# Shaping a minibinder for an HD domain-containing protein

The target is an HD domain-containing protein, possibly shown here as just one domain. Its site is mostly helical, with some loop residues, and mixes nonpolar and charged side chains. The binder is a 67-residue minibinder that presents two helices to it.

Target sequence: MGSLMSKIHDEEREAEELNRRTARPLLTRIAATREAGTVRRCHIVPHHGQYNIAQHSYGAVSLLLLLHPHPSLNLIKAVQWHDCAERWLGDIPAPAKWTHSELGKVYEEAERRVLATLGLLPGLLPDEEDWLKAVDTLELWLWCREEEALGNEAVTAMRRACEAVTEKRGLEGSLPEPVRAFYVAAKHQPHRRLSDFFEEVVRDGLGEAAT

Starting binder sequence: MSKKYKKLTEKIFDSVLDQIVEAFDEYLENADDPDGDYDSDLENLQHQISDIIYKAIIELEKAKKKS

Modelled complex:
């Protein structure tokens, strides 16, 4: 009990200290975040318009702010910057991903080091990590549904992967309840504008007020 | 056999991480060069990281055969 809480606090302290020791000057960090935002997402899948890290991050932060009752500033920053390392590290080569999953973990540690160098490494509590993963996946899921509504069948496999991951987290107890409730309501309905859908979810959740 | 393989692979993983971090640090040291070709430097960094990973895969396969 106490050793677990001490271990969690040590990990937060370690992330903050690494960030402090390795961070580059502020001007470099500002430039880095602007450049990282331009990296295209899902570029090997045909799709409409542009989809980049800046758009994904805005969407994920927006979901966090609407679904989380009281997000910490650290969590907001983490959601905003979690993909910034991709510009410099690129995608992990497919053979490593498929046959040597431990190299994937090394690559993830390299991502942490890049973020720390840029002063962007979050020190998150476990429940905050759950929130980050949840809104990150939810944003991509919504994007896939929007593309499918425009007729793009090329994203269907990716949408299903987002669903499998989200549902697995639900079964494991790591999916935040507001995300689970939104996901369940949205999954079983045709795509609509999010404002129309959100109003129905809020009304149904209140029940008595909406009749 | 399994313990020998784990010890060797841990060395490979540590080396991979160190090489990636060093490559990124060198890239940043050169980022402010006004005569530099920024797009070429980024492309070279990504290739260097990919090469580090592919060499590691080769070493892991060799370690598997020896164990």
């Amino acid at each position: 009990m106490g050793s677990l809480m001490s271990k969690i606090h040590d990990e937060e302290r370690e992330a903050e200290e690494l960030n402090r020791r390795t961070a580059r000057p502020l001007l470099t960090r500002i430039a880095a975040t602007r450049e990282a935002g331009t990296v295209r997402r899902c570029h090997i899948v045909p799709h409409h318009g542009q989809y980049n890290i800046a758009q994904h991050s805005y969407g994920a932060v927006s979901l966090l702010l609407l679904l989380h009752p009281h997000p910490s500033l650290n969590l907001i920053k983490a959601v905003q910057w979690h993909d910034c390392a991709e510009r410099w590290l690129g995608d992990i080569p497919a053979p490593a991903k498929w046959t040597h999953s431990e190299l994937g973990k090394v690559y993830e540690e390299a991502e942490r080091r890049v973020l720390a160098t840029l002063g962007l490494l979050p020190g998150l509590l476990p429940d905050e990590e759950d929130w980050l993963k949840a809104v990150d996946t939810l944003e991509l899921w919504l994007w896939c549904r929007e593309e499918e509504a425009l007729g793009n069948e090329a994203v269907t496999a990716m949408r299903r992967a987002c669903e499998a991951v989200t549902e697995k987290r639900g079964l494991e107890g790591s999916l935040p309840e507001p995300v689970r409730a939104f996901y369940v309501a949205a999954k079983h309905q045709p795509h609509r504008r999010l404002s129309d859908f959100f109003e129905e979810v809020v009304r149904d959740g209140l029940g008595e007020a909406a009749t | 056999m399994s313990k020998k393989y784990k010890k060797l692979t841990e060395k490979i993983f540590d080396s991979v991480l160190d090489q990636i971090v060093e490559a990124f640090d060198e890239y940043l040291e050169n980022a402010d060069d006004p005569d530099g070709d920024y797009d070429s430097d980024l492309e070279n960094l990504q290739h260097q990281i990919s090469d580090i990973i592919y060499k590691a895969i080769i070493e892991l396969e060799k370690a598997k055969k020896k164990s």

Every structure here is a prediction, and every statement about binding is inferred from those structures, not measured. Each variant is made from the baseline, the best design so far, and compared with it. Replacements are always in the binder.

## 1. Positions 21 and 33

What happens with V to M at position 21 and D to Q at position 33? Predicted affinity is higher. In the first helix, V21 rests against the target's R113, while the longer, flexible M21 also reaches V114. The binder's L17 picks up R113 too. Position 33, in a loop, has no lasting target contact either way, so methionine's reach is the likelier explanation, though it is not tested alone. Both replacements enter the baseline.

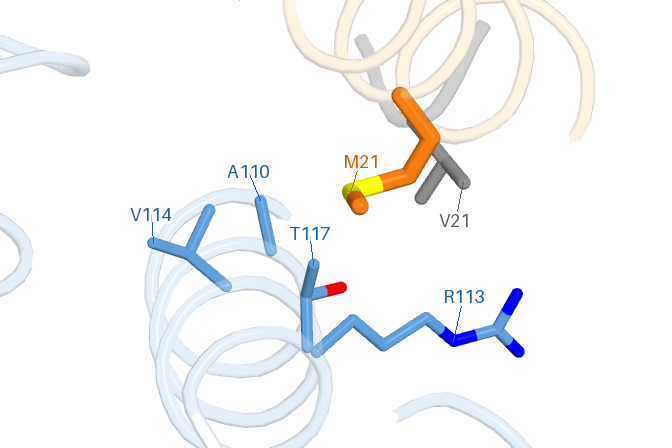
V to M at position 21, with the old side chain gray, the new one orange, and target residues A110, R113, V114 and T117 blue. Each close-up shows one of several predicted models, with close polar atoms joined by dashes; only those that persist from model to model count as bonds in the text.

## 2. Positions 13 and 56

How does the binder fare with F to M at position 13 and A to M at position 56? The pair is predicted to stabilize the complex. M13 keeps the target's E102 and V106 and trades L103 for K105. On the second helix, A56 meets only the target's L103, whereas M56 spans E102, L103 and V106. The binder's Y5 gains a hydrogen bond to E102, although the target's P93 loses contact. The methionines may fill this area better together, and both are carried forward.

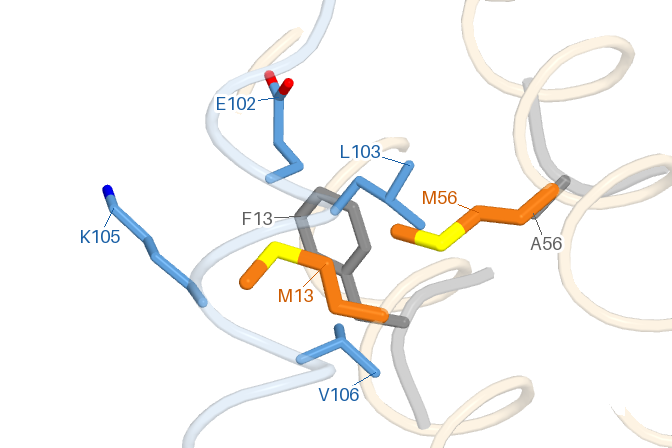
F to M at position 13 and A to M at position 56, with target residues E102, L103, K105 and V106.

## 3. Positions 16, 17, 21 and 28

What follows from V to E at position 16, L to K at 17, M to F at 21 and L to Y at 28? By the model, this variant is far less likely to bind. It has no reliable pose, so its contacts are unknown. In the baseline, V16 and L17 cover the target's V106 and A110, respectively. Placing charges against these nonpolar residues is plausibly costly, but any of the replacements could contribute. The baseline stays.

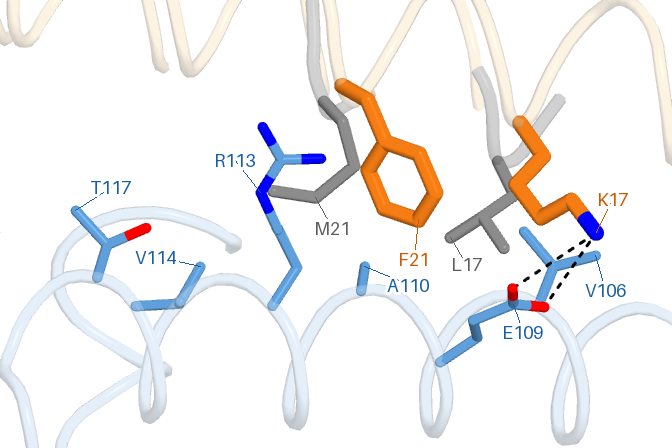
M to F at position 21 and L to K at position 17, with target residues V106, E109, A110, R113, V114 and T117.

## 4. Positions 16, 32, 60 and 67

What about V to A at position 16, D to A at 32, L to I at 60 and S to D at 67? Predicted affinity rises. Yet A16 gives up the target's V106, A32 loses a salt bridge to its R24, and I60 keeps E102 but drops H100. Position 67 makes no stable contact before or after, and the binder's Y5 loses its hydrogen bond. The contacts do not explain the gain. All four replacements join the baseline.

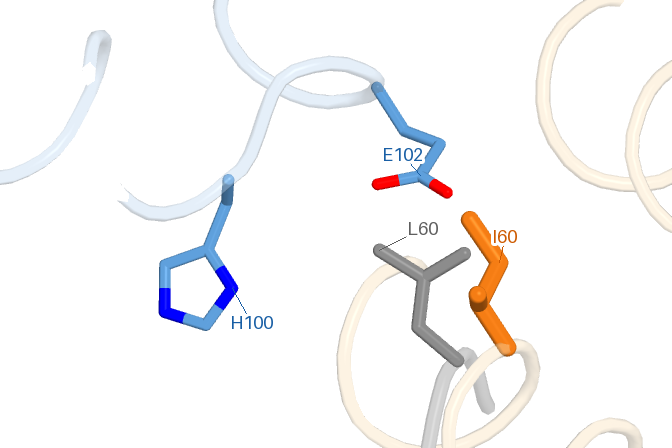
L to I at position 60, with target residues H100 and E102.

## 5. Positions 17, 28, 56 and 61

Where do L to E at position 17, L to V at 28, M to S at 56 and E to D at 61 lead? Predicted binding is greatly reduced. E17 forms a salt bridge with the target's R113, but loses A110 and sits near the like-charged E109. S56 no longer reaches the target's V106, V28 only grazes its R24, and D61 hydrogen-bonds to H100. The new polar bonds apparently cannot offset lost nonpolar packing and charge repulsion. None of these replacements is kept.

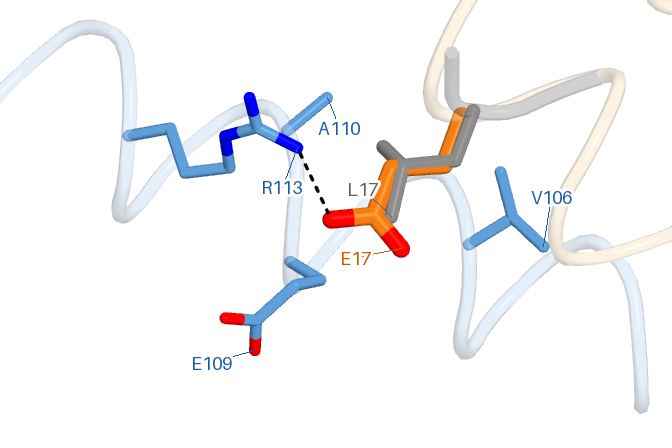
L to E at position 17, with target residues V106, E109, A110 and R113.

## 6. Positions 13, 17, 24 and 46

What is the effect of M to E at position 13, L to F at 17, F to E at 24 and Q to K at 46? They are predicted to destabilize the complex severely, and the model cannot place the binder with confidence. The baseline's F24 lies against the target's W88, V114, T117 and L118, a largely nonpolar patch that should suit glutamate poorly. The other replacements also alter interface residues, so the cause cannot be isolated. The baseline is retained.

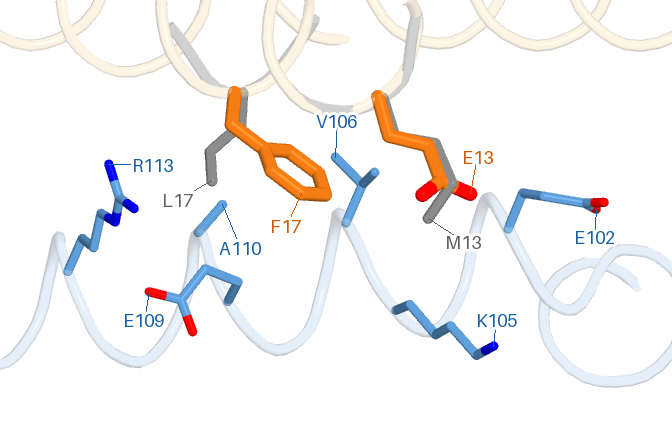
L to F at position 17 and M to E at position 13, laid onto the baseline's pose, with target residues E102, K105, V106, E109, A110 and R113.

## 7. Positions 28 and 53

Do L to Q at position 28 and I to L at position 53 make a difference? Predicted binding is essentially unchanged. L28 only brushes the target's T117, while Q28 hydrogen-bonds to its R24. Leucine at 53 shifts the contact from the target's L103 to I92 and V106, probably an even exchange of nonpolar partners. Neither replacement is adopted.

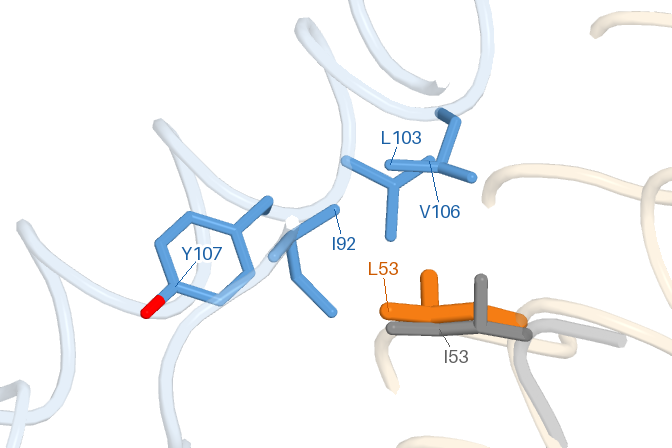
I to L at position 53, with target residues I92, L103, V106 and Y107.

## 8. Positions 54 and 57

What comes of Y to A at position 54 and I to L at position 57? Predicted affinity stays about level. The baseline's Y54 has no persistent target contact, so its ring seems dispensable. L57 loses the target's L103 but still lies against H100, suggesting some freedom in side-chain shape here. The baseline does not change.

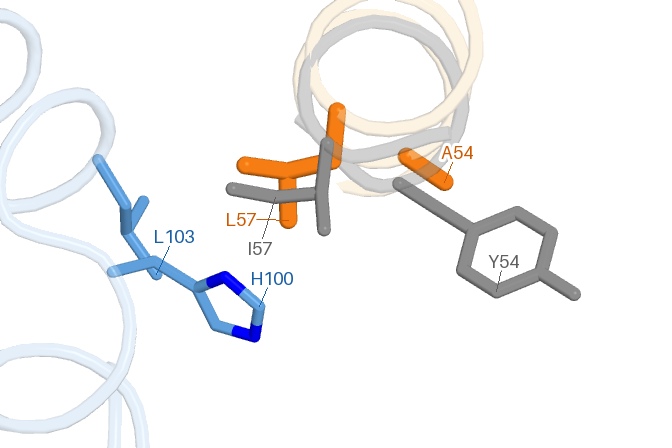
I to L at position 57 and Y to A at position 54, with target residues H100 and L103.

## 9. Positions 9 and 53

And T to I at position 9 with I to L at position 53? The model finds this variant about as likely to bind. Both residues at 9 merely skim the target's E102, and L53 again leaves L103 for V106. With variant 7, this suggests that position 53 accepts either isomer. The baseline keeps T9 and I53.

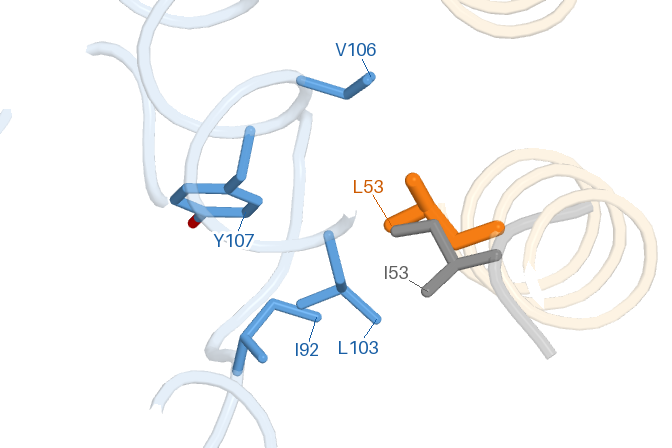
I to L at position 53, with target residues I92, L103, V106 and Y107.

## 10. Positions 9 and 21

How do T to S at position 9 and M to F at position 21 turn out? Predicted affinity falls. S9 loses only a faint touch on the target's E102. F21 keeps R113 but loses V114, while the binder's L17 slips off R113 and its Y38 loses a hydrogen bond to the target's E35. The rigid ring may fit less well than methionine, though the serine could contribute. Both replacements are dropped.

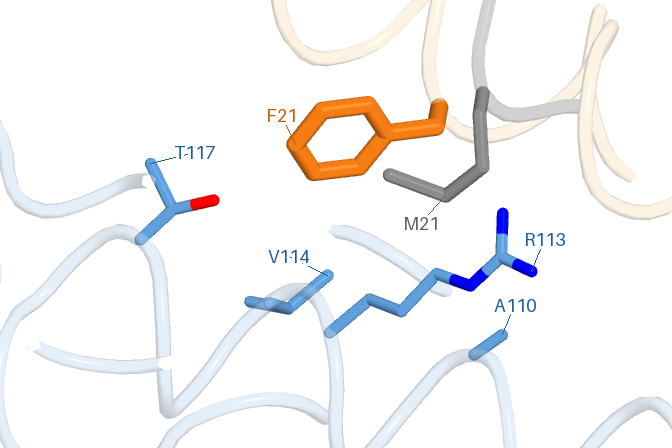
M to F at position 21, with target residues A110, R113, V114 and T117.

## 11. Positions 17 and 18

What happens with L to A at position 17 and D to M at position 18? Predicted affinity is much lower. L17 fits against the target's E109, A110 and R113, whereas A17 only grazes V106 and E109. M18 loses aspartate's marginal contact with R113. The binder's I20 now meets A110, but the space leucine vacates is probably the main cost. The baseline stands.

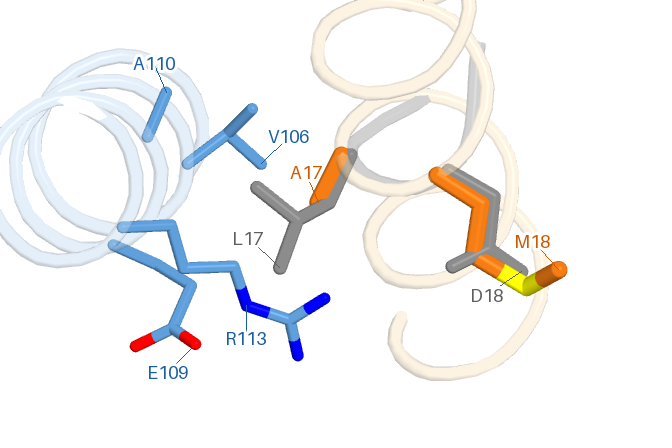
L to A at position 17 and D to M at position 18, with target residues V106, E109, A110 and R113.

## 12. Positions 57 and 60

What does I to K at both position 57 and position 60 do? Predicted binding is sharply reduced. K60 adds a salt bridge to the target's E102, but K57 loses L103 and scarcely reaches H100. An exposed salt bridge competes with water and may not repay the lost nonpolar cover. Both isoleucines remain in the baseline.

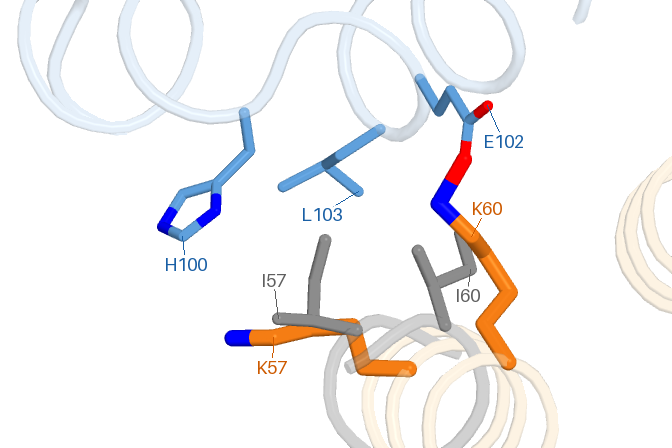
I to K at positions 57 and 60, with target residues H100, E102 and L103.

## 13. Positions 13 and 17

What about M to E at position 13 and L to T at position 17? The pair is predicted to destabilize the complex markedly. E13 forms a salt bridge with the target's K105, and the binder's D18 forms one with R113. However, E13 also brings its charge against the target's acidic E102 and nonpolar V106, and the shorter T17 loses A110. Nonpolar fit again appears to outweigh charge pairing. Neither replacement is kept.

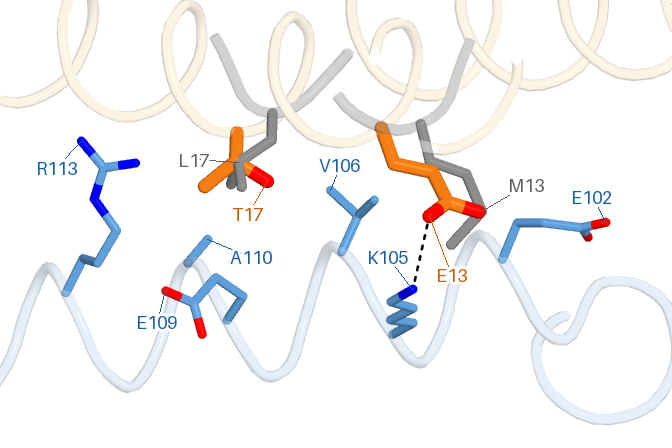
M to E at position 13 and L to T at position 17, with target residues E102, K105, V106, E109, A110 and R113.

## 14. Positions 5, 20, 24 and 27

What results from Y to Q at position 5, I to F at 20, F to Y at 24 and Y to K at 27? Predicted affinity falls steeply. Y24 hydrogen-bonds to the target's T117 but loses L118, and K27 gives up W88. F20 presses on the target's A110, which I20 only brushes, while Q5 loses a marginal contact with E102. Crowding or a partly buried hydroxyl might be responsible, but the contacts single out no cause. The baseline holds.

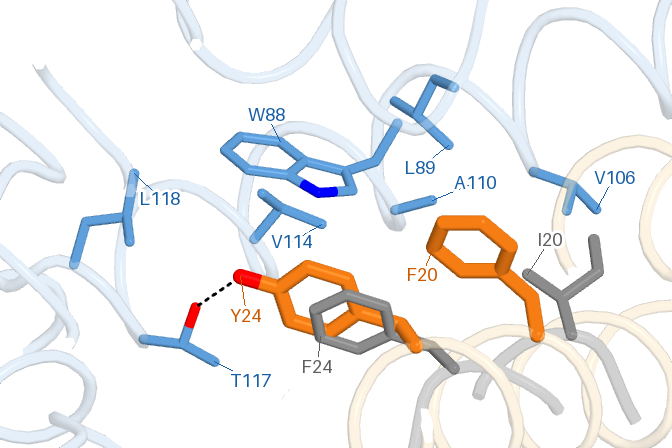
F to Y at position 24 and I to F at position 20, with target residues W88, L89, V106, A110, V114, T117 and L118.

## 15. Positions 25 and 46

Does anything change with D to E at position 25 and Q to N at position 46? Predicted binding is much the same. E25 just reaches the target's R24 and T117, where D25 has no regular contact. N46 loses the target's G90 but preserves the hydrogen bond to the backbone of R87 and adds one to that of W88. Either amide seems to serve. The baseline keeps D25 and Q46.

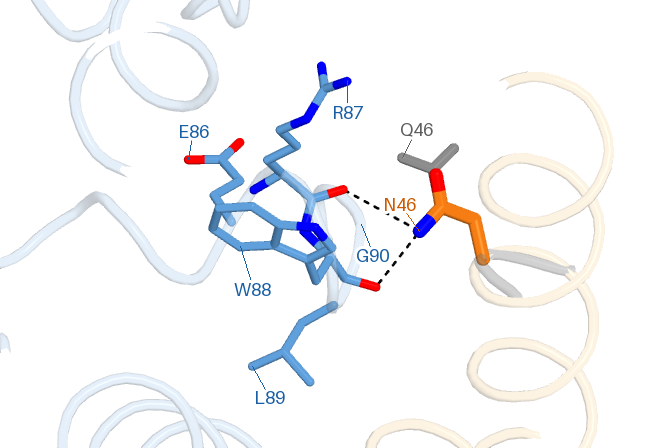
Q to N at position 46, with target residues E86, R87, W88, L89 and G90.

## 16. Positions 27 and 60

How about Y to V at position 27 and I to L at position 60? Predicted affinity hardly moves. V27 loses the target's W88, while the binder's Y38 gains a hydrogen bond to it, perhaps in compensation. L60 meets the target's E102 as I60 does. Neither the ring at 27 nor the choice of isomer at 60 looks essential. The baseline is left as it is.

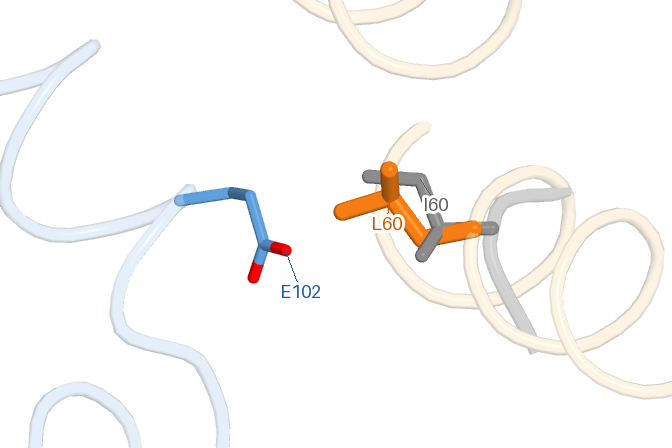
I to L at position 60, with target residue E102.

## 17. Positions 5, 17, 21 and 49

What follows from Y to F at position 5, L to F at 17, M to L at 21 and I to Y at 49? Binding is much less likely, by the model, and no dependable pose emerges. In the baseline, L17 and I49 sit against the target's A110 and L89, respectively. Larger rings may not fit there, and L21 may lack methionine's reach, but these remain untested explanations. The baseline is retained.

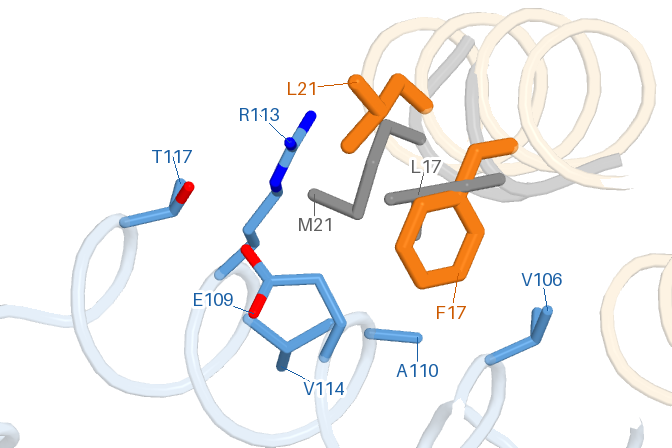
L to F at position 17 and M to L at position 21, laid onto the baseline's pose, with target residues V106, E109, A110, R113, V114 and T117.

## The resulting design

The best design is variant 4, which includes the replacements from variants 1 and 2. It has a confidently modelled interface and much higher predicted affinity than the starting binder.

Final binder sequence: MSKKYKKLTEKIMDSALDQIMEAFDEYLENAAQPDGDYDSDLENLQHQISDIIYKMIIEIEKAKKKD

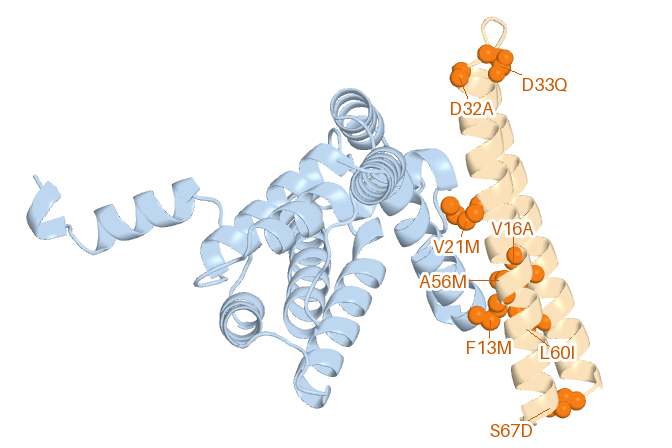
The final complex, with the target pale blue, the binder pale orange and the side chains that differ from the start as orange spheres.

## What this target wants

The predictions favor a largely nonpolar first-helix face: methionine at 13 beside the target's V106, leucine at 17 over A110, methionine at 21 reaching V114, and phenylalanine at 24 against W88, V114, T117 and L118. Every variant that replaces L17 has far lower predicted affinity, although each also carries other replacements.

On the second helix, they favor methionine at 56 over the target's L103 and V106, either isoleucine or leucine at 53, 57 and 60, and an amide at 46 bonding to the backbone of R87. The binder's L42, L45 and I49 cover the target's W88 and L89, and its Y38 hydrogen-bonds to E35, though none of these is tested alone. Positions 27, 28 and 54 appear more forgiving.

The predictions argue against shrinking the side chains at 17 and 56, placing bulky rings at 17 or 21, and trading nonpolar interface residues for charged ones, even when a salt bridge forms.